# Fitting a minibinder to thioredoxin peroxidase

This site on a bacterial thioredoxin peroxidase mixes exposed aromatic and aliphatic side chains with charged ones. A binder has to cover the greasy patches while leaving nearby polar groups with partners or access to water.

Target sequence: MARKRKRNYHELHLNELAPDFEVATISGVIRLSDYRGRWVVLFSHPADFTPVCTSEIVRLAELYQQFRALNCEIIGLSVDSQYTHVAWLDAIRKSCGIKVPFPIIDDQGRKIANKYGMIHPDSSTTCTVRSTFIIDDEGRLRMLQHYPIWVGRSLDEILRVLQAAQTSDREGVALPESWHPGDAAVDLPAEPLAASKNSLSEWFSSIKKDVFARHH

Starting minibinder, 65 residues: MSLTLEEVEKMSDEELQAMAQEAAKSIEGREAYFPPGFTPLDEMSPKELREMFRKTDEDIKEANQ

Predicted starting complex, target first:
């Protein structure tokens, strides 16, 4: 009697522990749980040797030292072989003079991609969409996004969210839309707008807080 | 199947070239995206292939120091 294969369906939620994994890469075995004490950006792409994916990897390499300065490591992933990954990174080094300084997981079996919900069958049954996961230094998922295969991600936005999450943790503050380092935070609790005679703009200004405190 | 530098170093020239042929096949149709001066994977010598893996490992390890 043939059994119908169960659909393996998992949805990750913010603040839960990111699923662990252990995998060999060219530079050795990596295990996600060994990254406790450091933040991790896990970053999947559809296919090596393609233009959109190359633009993303190059931008990540350009921003890498800023991620490192924020105590964050980068781990790439696709369903291509480790051999293909190495060849691709070598081609980028030779053509652009750029050293890609982070490992890329060979997930040909889609084991990690399925654990993280990176395979969206209506986009492709065989490769990942453009998934990004920010995992904090306790291994908890702090942000995730899935981008369409044909639309490149803004790695500057990934860096911004990383900085914001760390600032919020450190300072105990809420951060408004499009917050960047140096911008004011939101001071909570605040006078309710309904109790205030100020305009919305004046009210919002009144509840802002400078997160870069000076000596007093 | 994952592949470490240690495993690459232990491969025979024949094994390494067979893997290069399989990798070249897996990226068939992507040739228009290859950067100028890229040597096709199935045209690299075993010495070139080993050096490619060593350099990539070195790039990653240097970044972690």
């Amino acid at each position: 009697m043939a059994r119908k294969r169960k659909r393996n369906y998992h949805e990750l939620h913010l603040n839960e522990l990111a699923p662990d994994f252990e995998v060999a890469t060219i530079s050795g075995v990596i295990r996600l749980s060994d990254y406790r004490g450091r933040w991790v950006v896990l970053f999947s792409h559809p296919a090596d040797f393609t233009p959109v994916c190359t633009s993303e990897i190059v931008r990540l390499a350009e921003l890498y030292q800023q991620f490192r300065a924020l105590n964050c490591e980068i781990i790439g992933l696709s369903v291509d072989s480790q051999y293909t990954h190495v060849a691709w990174l070598d081609a980028i080094r030779k053509s652009c003079g750029i050293k890609v300084p982070f490992p890329i997981i060979d997930d040909q079996g889609r084991k990690i991609a399925n654990k993280y919900g990176m395979i969206h069958p209506d986009s492709s049954t065989t490769c990942t969409v453009r998934s990004t996961f920010i995992i904090d230094d306790e291994g908890r998922l702090r942000m995730l996004q899935h981008y369409p295969i044909w639309v490149g991600r803004s790695l500057d936005e990934i860096l911004r969210v990383l900085q914001a999450a760390q600032t919020s943790d450190r300072e105990g503050v809420a951060l408004p839309e499009s917050w960047h380092p140096g911008d004011a935070a939101v001071d909570l609790p605040a006078e309710p707008l309904a109790a205030s005679k100020n305009s919305l703009s004046e009210w919002f200004s009144s509840i802002k807080k400078d997160v870069f405190a000076r000596h007093h | 199947m994952s592949l470490t530098l240690e495993e690459v170093e232990k491969m025979s020239d024949e094994e390494l070239q067979a893997m290069a042929q399989e990798a070249a096949k897996s990226i068939e149709g992507r040739e228009a995206y290859f950067p100028p001066g890229f040597t096709p994977l199935d045209e690299m010598s075993p010495k070139e292939l080993r050096e490619m893996f060593r350099k990539t490992d070195e790039d990653i390890k240097e970044a972690n120091q």

All structures and binding changes here are computed predictions, not measurements. Each step alters the running best, and only improvements carry forward.

## Step 1: K55E

Following K55E, the binder is predicted to bind about as strongly as before. In helix 3, Lys55 only grazes the target's Arg93. Glutamate forms a salt bridge with that arginine but also approaches the target's Asp90, so attraction and repulsion may cancel. The starting design remains the running best.

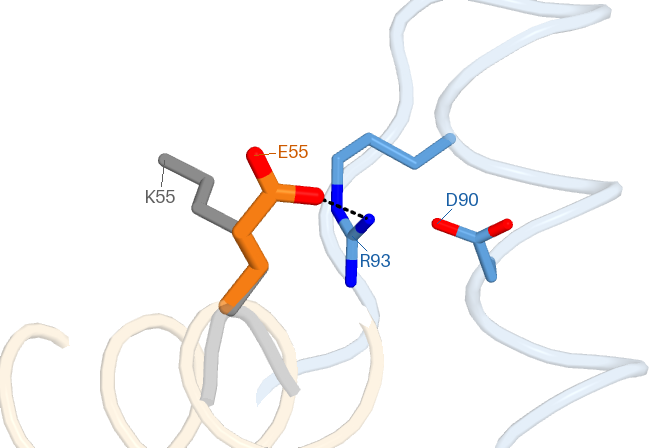
K55E beside target Asp90 and Arg93, with the old side chain gray, the new one orange and target residues blue. Each close-up shows one of several predicted models, with close polar atoms joined by dashes; the text goes by what most predictions agree on, which may be fewer bonds.

## Step 2: T56V

The binder is changed by T56V, and what follows is a predicted gain in binding. Thr56, in helix 3, rests against the target's Val86 and Leu89 and hydrogen-bonds to its Arg93. Valine gives up that bond, keeps both nonpolar contacts and adds one with target Asp90. A methyl probably suits these greasy neighbours better than a hydroxyl of similar size. T56V carries forward.

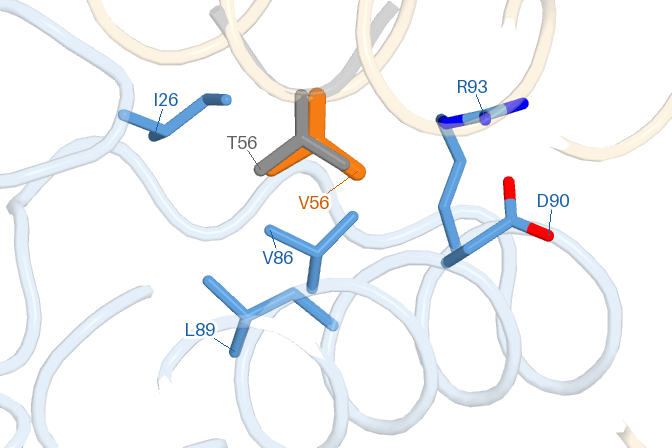
T56V among target Ile26, Val86, Leu89, Asp90 and Arg93.

## Step 3: Y33N and D59E

Incorporating Y33N and D59E is expected to reduce affinity. The binder's loop residue Tyr33 covers target Thr50 and Pro51. Asparagine loses Thr50, although it hydrogen-bonds to the backbone of target Phe49. In helix 3, Glu59 preserves aspartate's salt bridge to target Arg93, but binder Glu62 loses its bridge to target Lys99. Either loss could matter, and both substitutions are dropped.

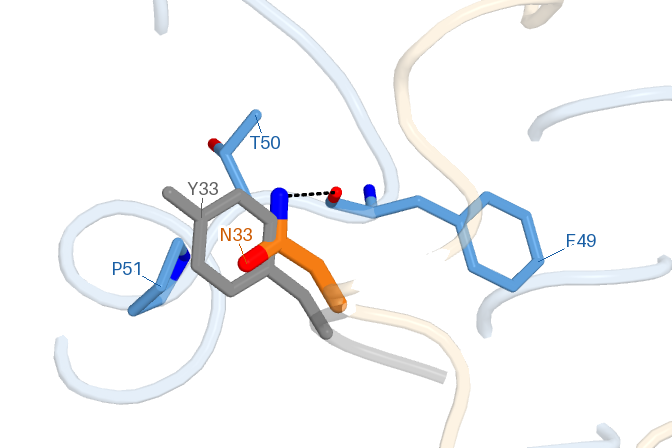
Y33N beside target Phe49, Thr50 and Pro51.

## Step 4: M52F and K61H

Modelled binding with M52F and K61H, both in helix 3, is far worse than that of the running best. Flexible Met52 lies across the target's Val86, Ala87 and Asp90, whereas the rigid phenylalanine retains only Asp90. Lys61 merely brushes target Ser27, and histidine finds no lasting partner. Lost packing at position 52 is a plausible cause, though the pair leaves this unproven. Neither is kept.

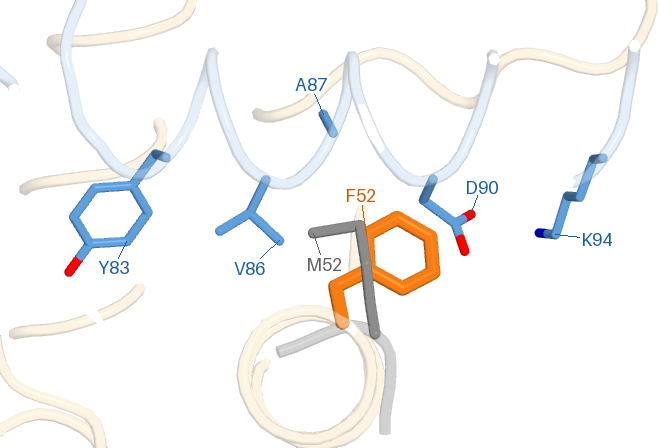
M52F with target Tyr83, Val86, Ala87, Asp90 and Lys94.

## Step 5: M19L and R30H

M19L and R30H make the binder inferior to the running best in predicted binding. Leucine at position 19, in helix 2, touches target Tyr83 as methionine does. The loop's Arg30 forms a salt bridge with target Asp80, hydrogen-bonds to the backbone of target Asp48 and leans on neighbouring Phe49. Histidine, shorter and mostly uncharged, sustains none of this, which probably explains the decline. The pair is discarded.

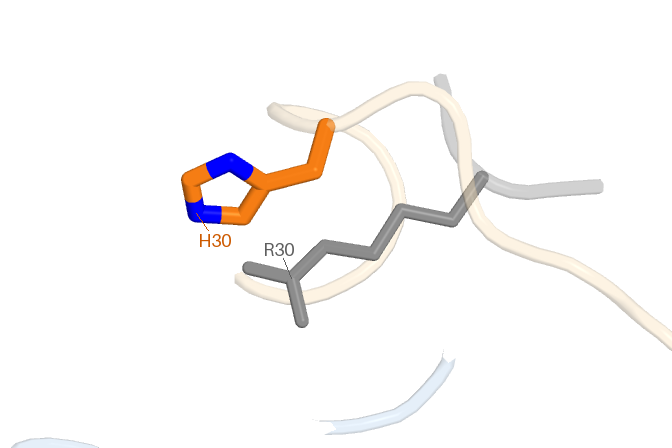
R30H with the old binder laid onto the new pose and no target residue near enough to draw.

## Step 6: A23L

Consider A23L, which greatly worsens predicted binding. Ala23, in helix 2, sits against target Tyr83. Leucine also reaches target Thr84, but the binder's Ala20 loses contact with the tyrosine. The extra bulk may prop the helix away from the surface, so an added contact need not mean a closer fit. Alanine stays.

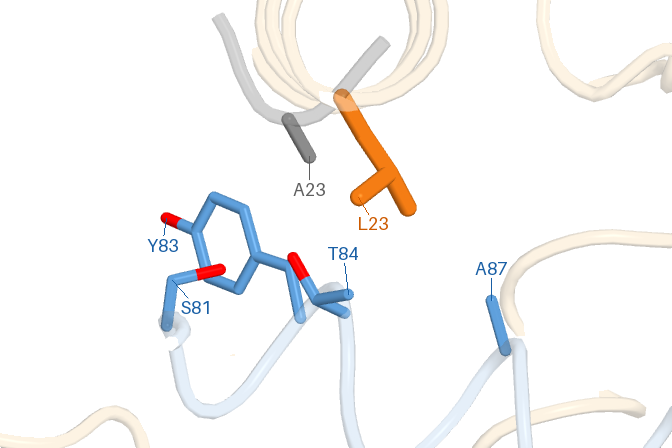
A23L near target Ser81, Tyr83, Thr84 and Ala87.

## Step 7: F34A and V56I

Following F34A and V56I, the binder is predicted to bind more weakly. Loop position 34 still touches target Phe49, and position 56 still meets target Val86, Leu89 and Asp90, so the contacts do not explain the result. Alanine may bury less surface than an aromatic ring, or isoleucine may crowd a space that fits valine. Neither carries forward.

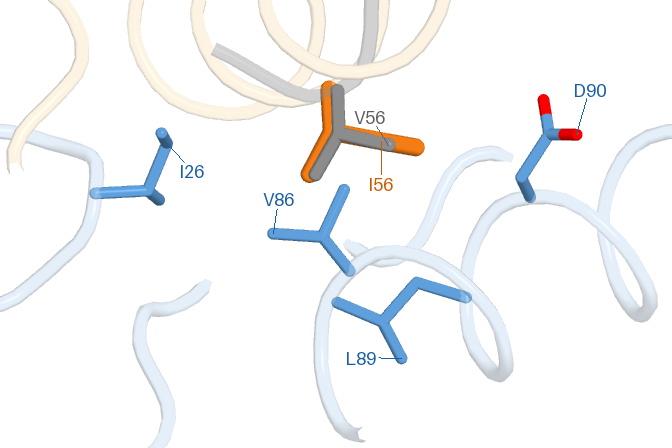
V56I among target Ile26, Val86, Leu89 and Asp90.

## Step 8: A20K and I60V

The binder is changed by A20K and I60V, and the computed result is a large impairment. In helix 2, Ala20 nestles against target Tyr83, which lysine hardly contacts. In helix 3, Ile60 spans the target's Ser27, Pro101, Phe102 and Pro103, while valine reaches only Phe102. A backbone hydrogen bond between binder Leu3 and target Ile26 also disappears. Packing seems to suffer in both helices, and the pair is rejected.

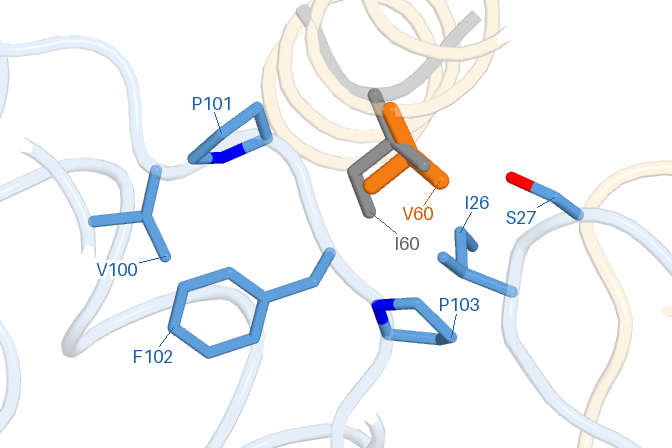
I60V beside target Ile26, Ser27 and Val100 through Pro103.

## Step 9: M19K and I27L

Incorporating M19K and I27L is expected to boost affinity. Both helix 2 positions keep their target partners: Tyr83 for position 19, and Phe49 and Thr84 for position 27. Binder Ala20 slips off the tyrosine, so that contact appears dispensable. Nothing here clearly explains the gain. Leucine's branching may fit better, while lysine's hydrocarbon stem can lie on a ring with its charge in water. Both carry forward.

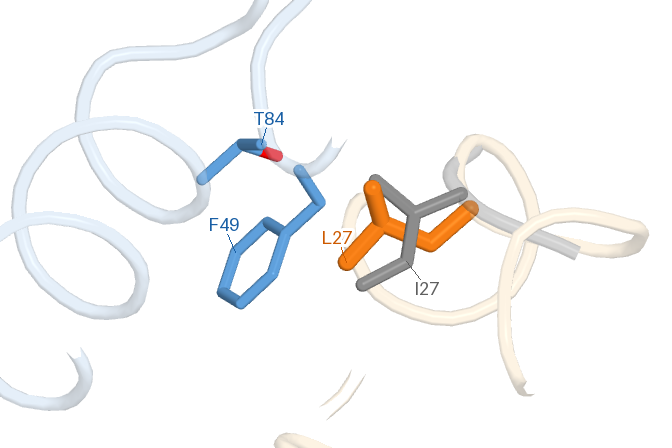
I27L against target Phe49 and Thr84.

## Step 10: K55E and D57S

Modelled binding with K55E and D57S is better than that of the running best. Glu55 replaces a like-charge encounter with target Arg93 by a salt bridge, again near target Asp90. Also in helix 3, Asp57 hydrogen-bonds to target Ser27, whereas serine bonds to the backbone of target Ile26, a residue both lie against. Since K55E alone is neutral in step 1, the small uncharged serine may be what helps, or the benefit may depend on the combination. Both are kept.

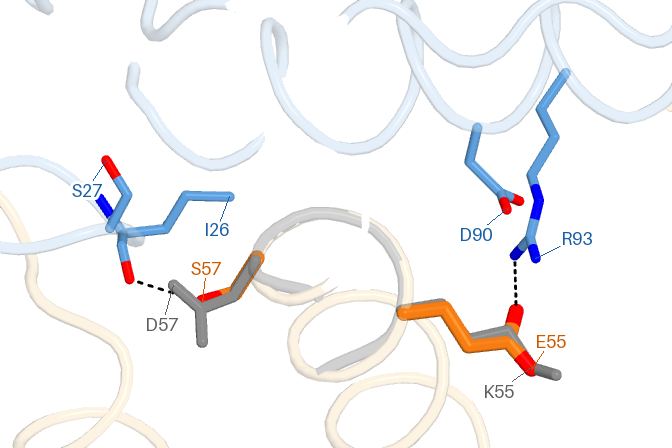
K55E and D57S with target Ile26, Ser27, Asp90 and Arg93.

## Step 11: L16F and F53M

In terms of predicted binding, L16F and F53M leave the binder on par with the running best. Position 16, in helix 2, still touches target Tyr83. Methionine at 53, in helix 3, meets target Ile26, Tyr83 and Val86 just as phenylalanine does. These positions may accept several large nonpolar shapes, unless opposing effects cancel. The running best stands.

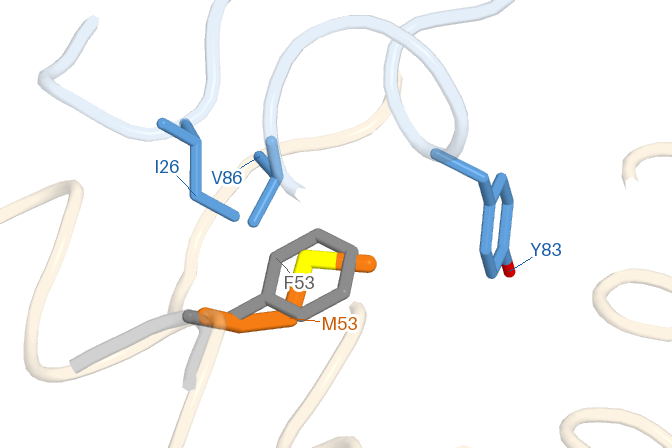
F53M among target Ile26, Tyr83 and Val86.

## Step 12: D59E

Consider D59E, which leaves predicted binding about where it is. Either acid pairs with target Arg93 and lies against target Lys99, so the extra length seems unimportant. This points toward Y33N as the liability in step 3, although the surrounding design now differs. Asp59 stays.

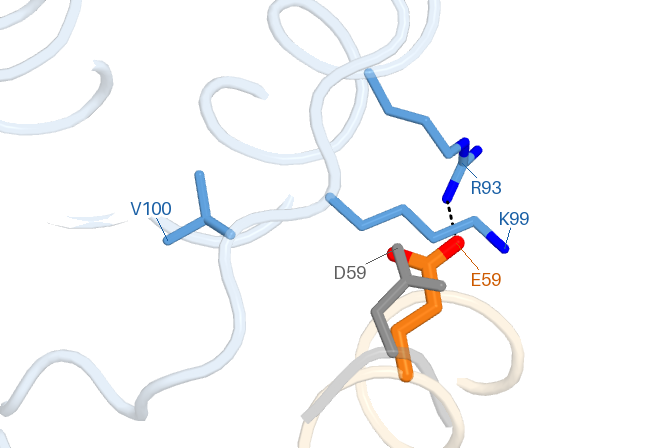
D59E near target Arg93, Lys99 and Val100.

## Step 13: P35F and M52R

Following P35F and M52R, the binder is predicted to hold the target more weakly. The loop's Pro35 touches target Ala91, and phenylalanine adds the target's Phe49, Thr54 and Trp88. Arg52 gains a salt bridge to target Asp90, but abandons the target's Val86 and Ala87 and approaches its positively charged Lys94. The lost packing echoes step 4, and removing proline may also loosen the loop. Both are dropped.

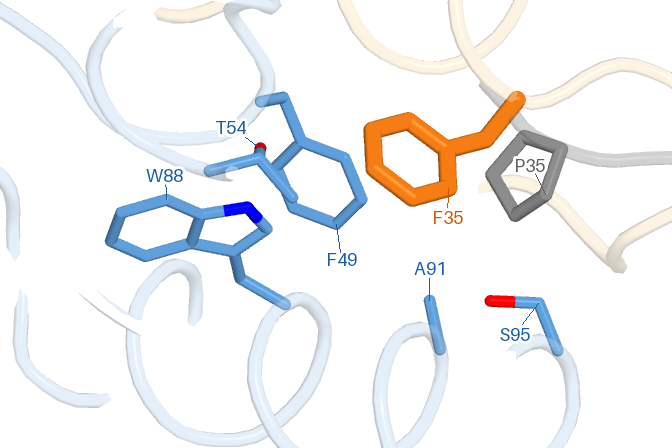
P35F with target Phe49, Thr54, Trp88, Ala91 and Ser95.

## Step 14: L3M

The binder is changed by L3M, with no net effect on computed binding. Near the binder's N-terminus, methionine keeps leucine's contacts with target Gln82 and Tyr83 and adds a backbone hydrogen bond to target Ile26. Such a bond may do little more than replace one with water. Leu3 remains.

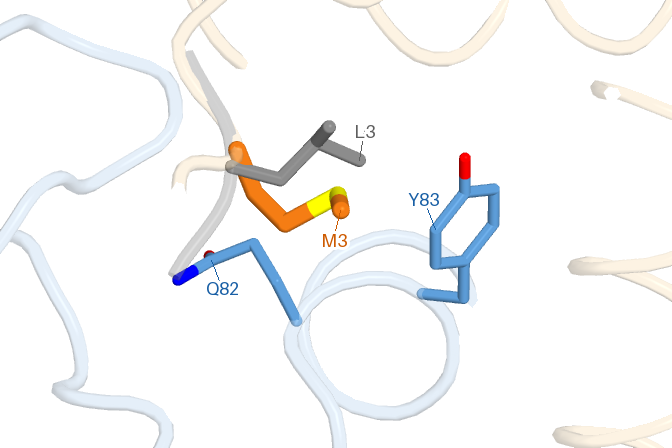
L3M beside target Gln82 and Tyr83.

## Step 15: L3N and Y33Q

Incorporating L3N and Y33Q is not expected to alter affinity appreciably. Asn3 leaves the target's Gln82 and Tyr83 for its Gly28, and the binder's N-terminus finds new contacts that may compensate. Gln33 keeps target Pro51 and trades target Thr50 for Phe49, suggesting that a ring is not essential here. Neither is adopted.

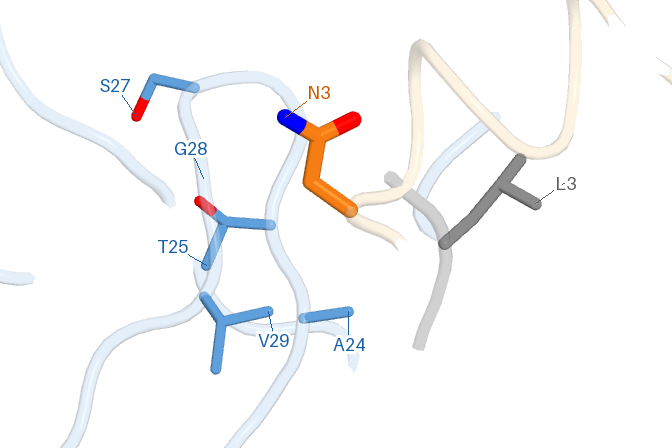
L3N near target Ala24, Thr25, Ser27, Gly28 and Val29, with the old binder laid onto the new pose.

## The resulting design

The overall best, from step 10, combines M19K, I27L, K55E, T56V and D57S and is predicted to bind far better than the start.

Final sequence: MSLTLEEVEKMSDEELQAKAQEAAKSLEGREAYFPPGFTPLDEMSPKELREMFREVSEDIKEANQ

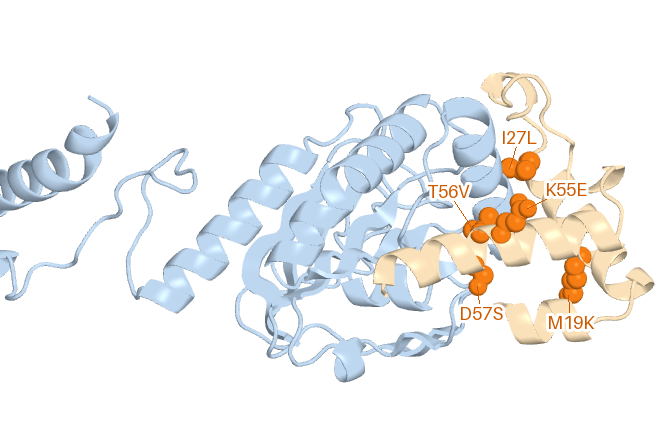
The final complex, with the target pale blue, the binder pale orange and side chains that differ from the start as orange spheres.

## What this target wants

The predictions favor closely fitted nonpolar side chains along the target helix bearing Tyr83, Val86 and Leu89: a small alanine at binder position 23, flexible methionine at 52, a large hydrophobe at 53 and valine at 56. Binder Leu27 and Phe34 cover target Phe49, Lys19 rests on target Tyr83, and Ile60 spans the target loop around Phe102.

Around this core, they favor binder Arg30 reaching target Asp80, acids at 55 and 59 facing target Arg93, and Ser57 bonding to the target backbone. Binder positions 3 and 16 appear more permissive.

The changes to avoid, mostly inferred from paired substitutions, are adding bulk at 23, shortening 30 or 60, and giving up the nonpolar packing at 52, even for a salt bridge.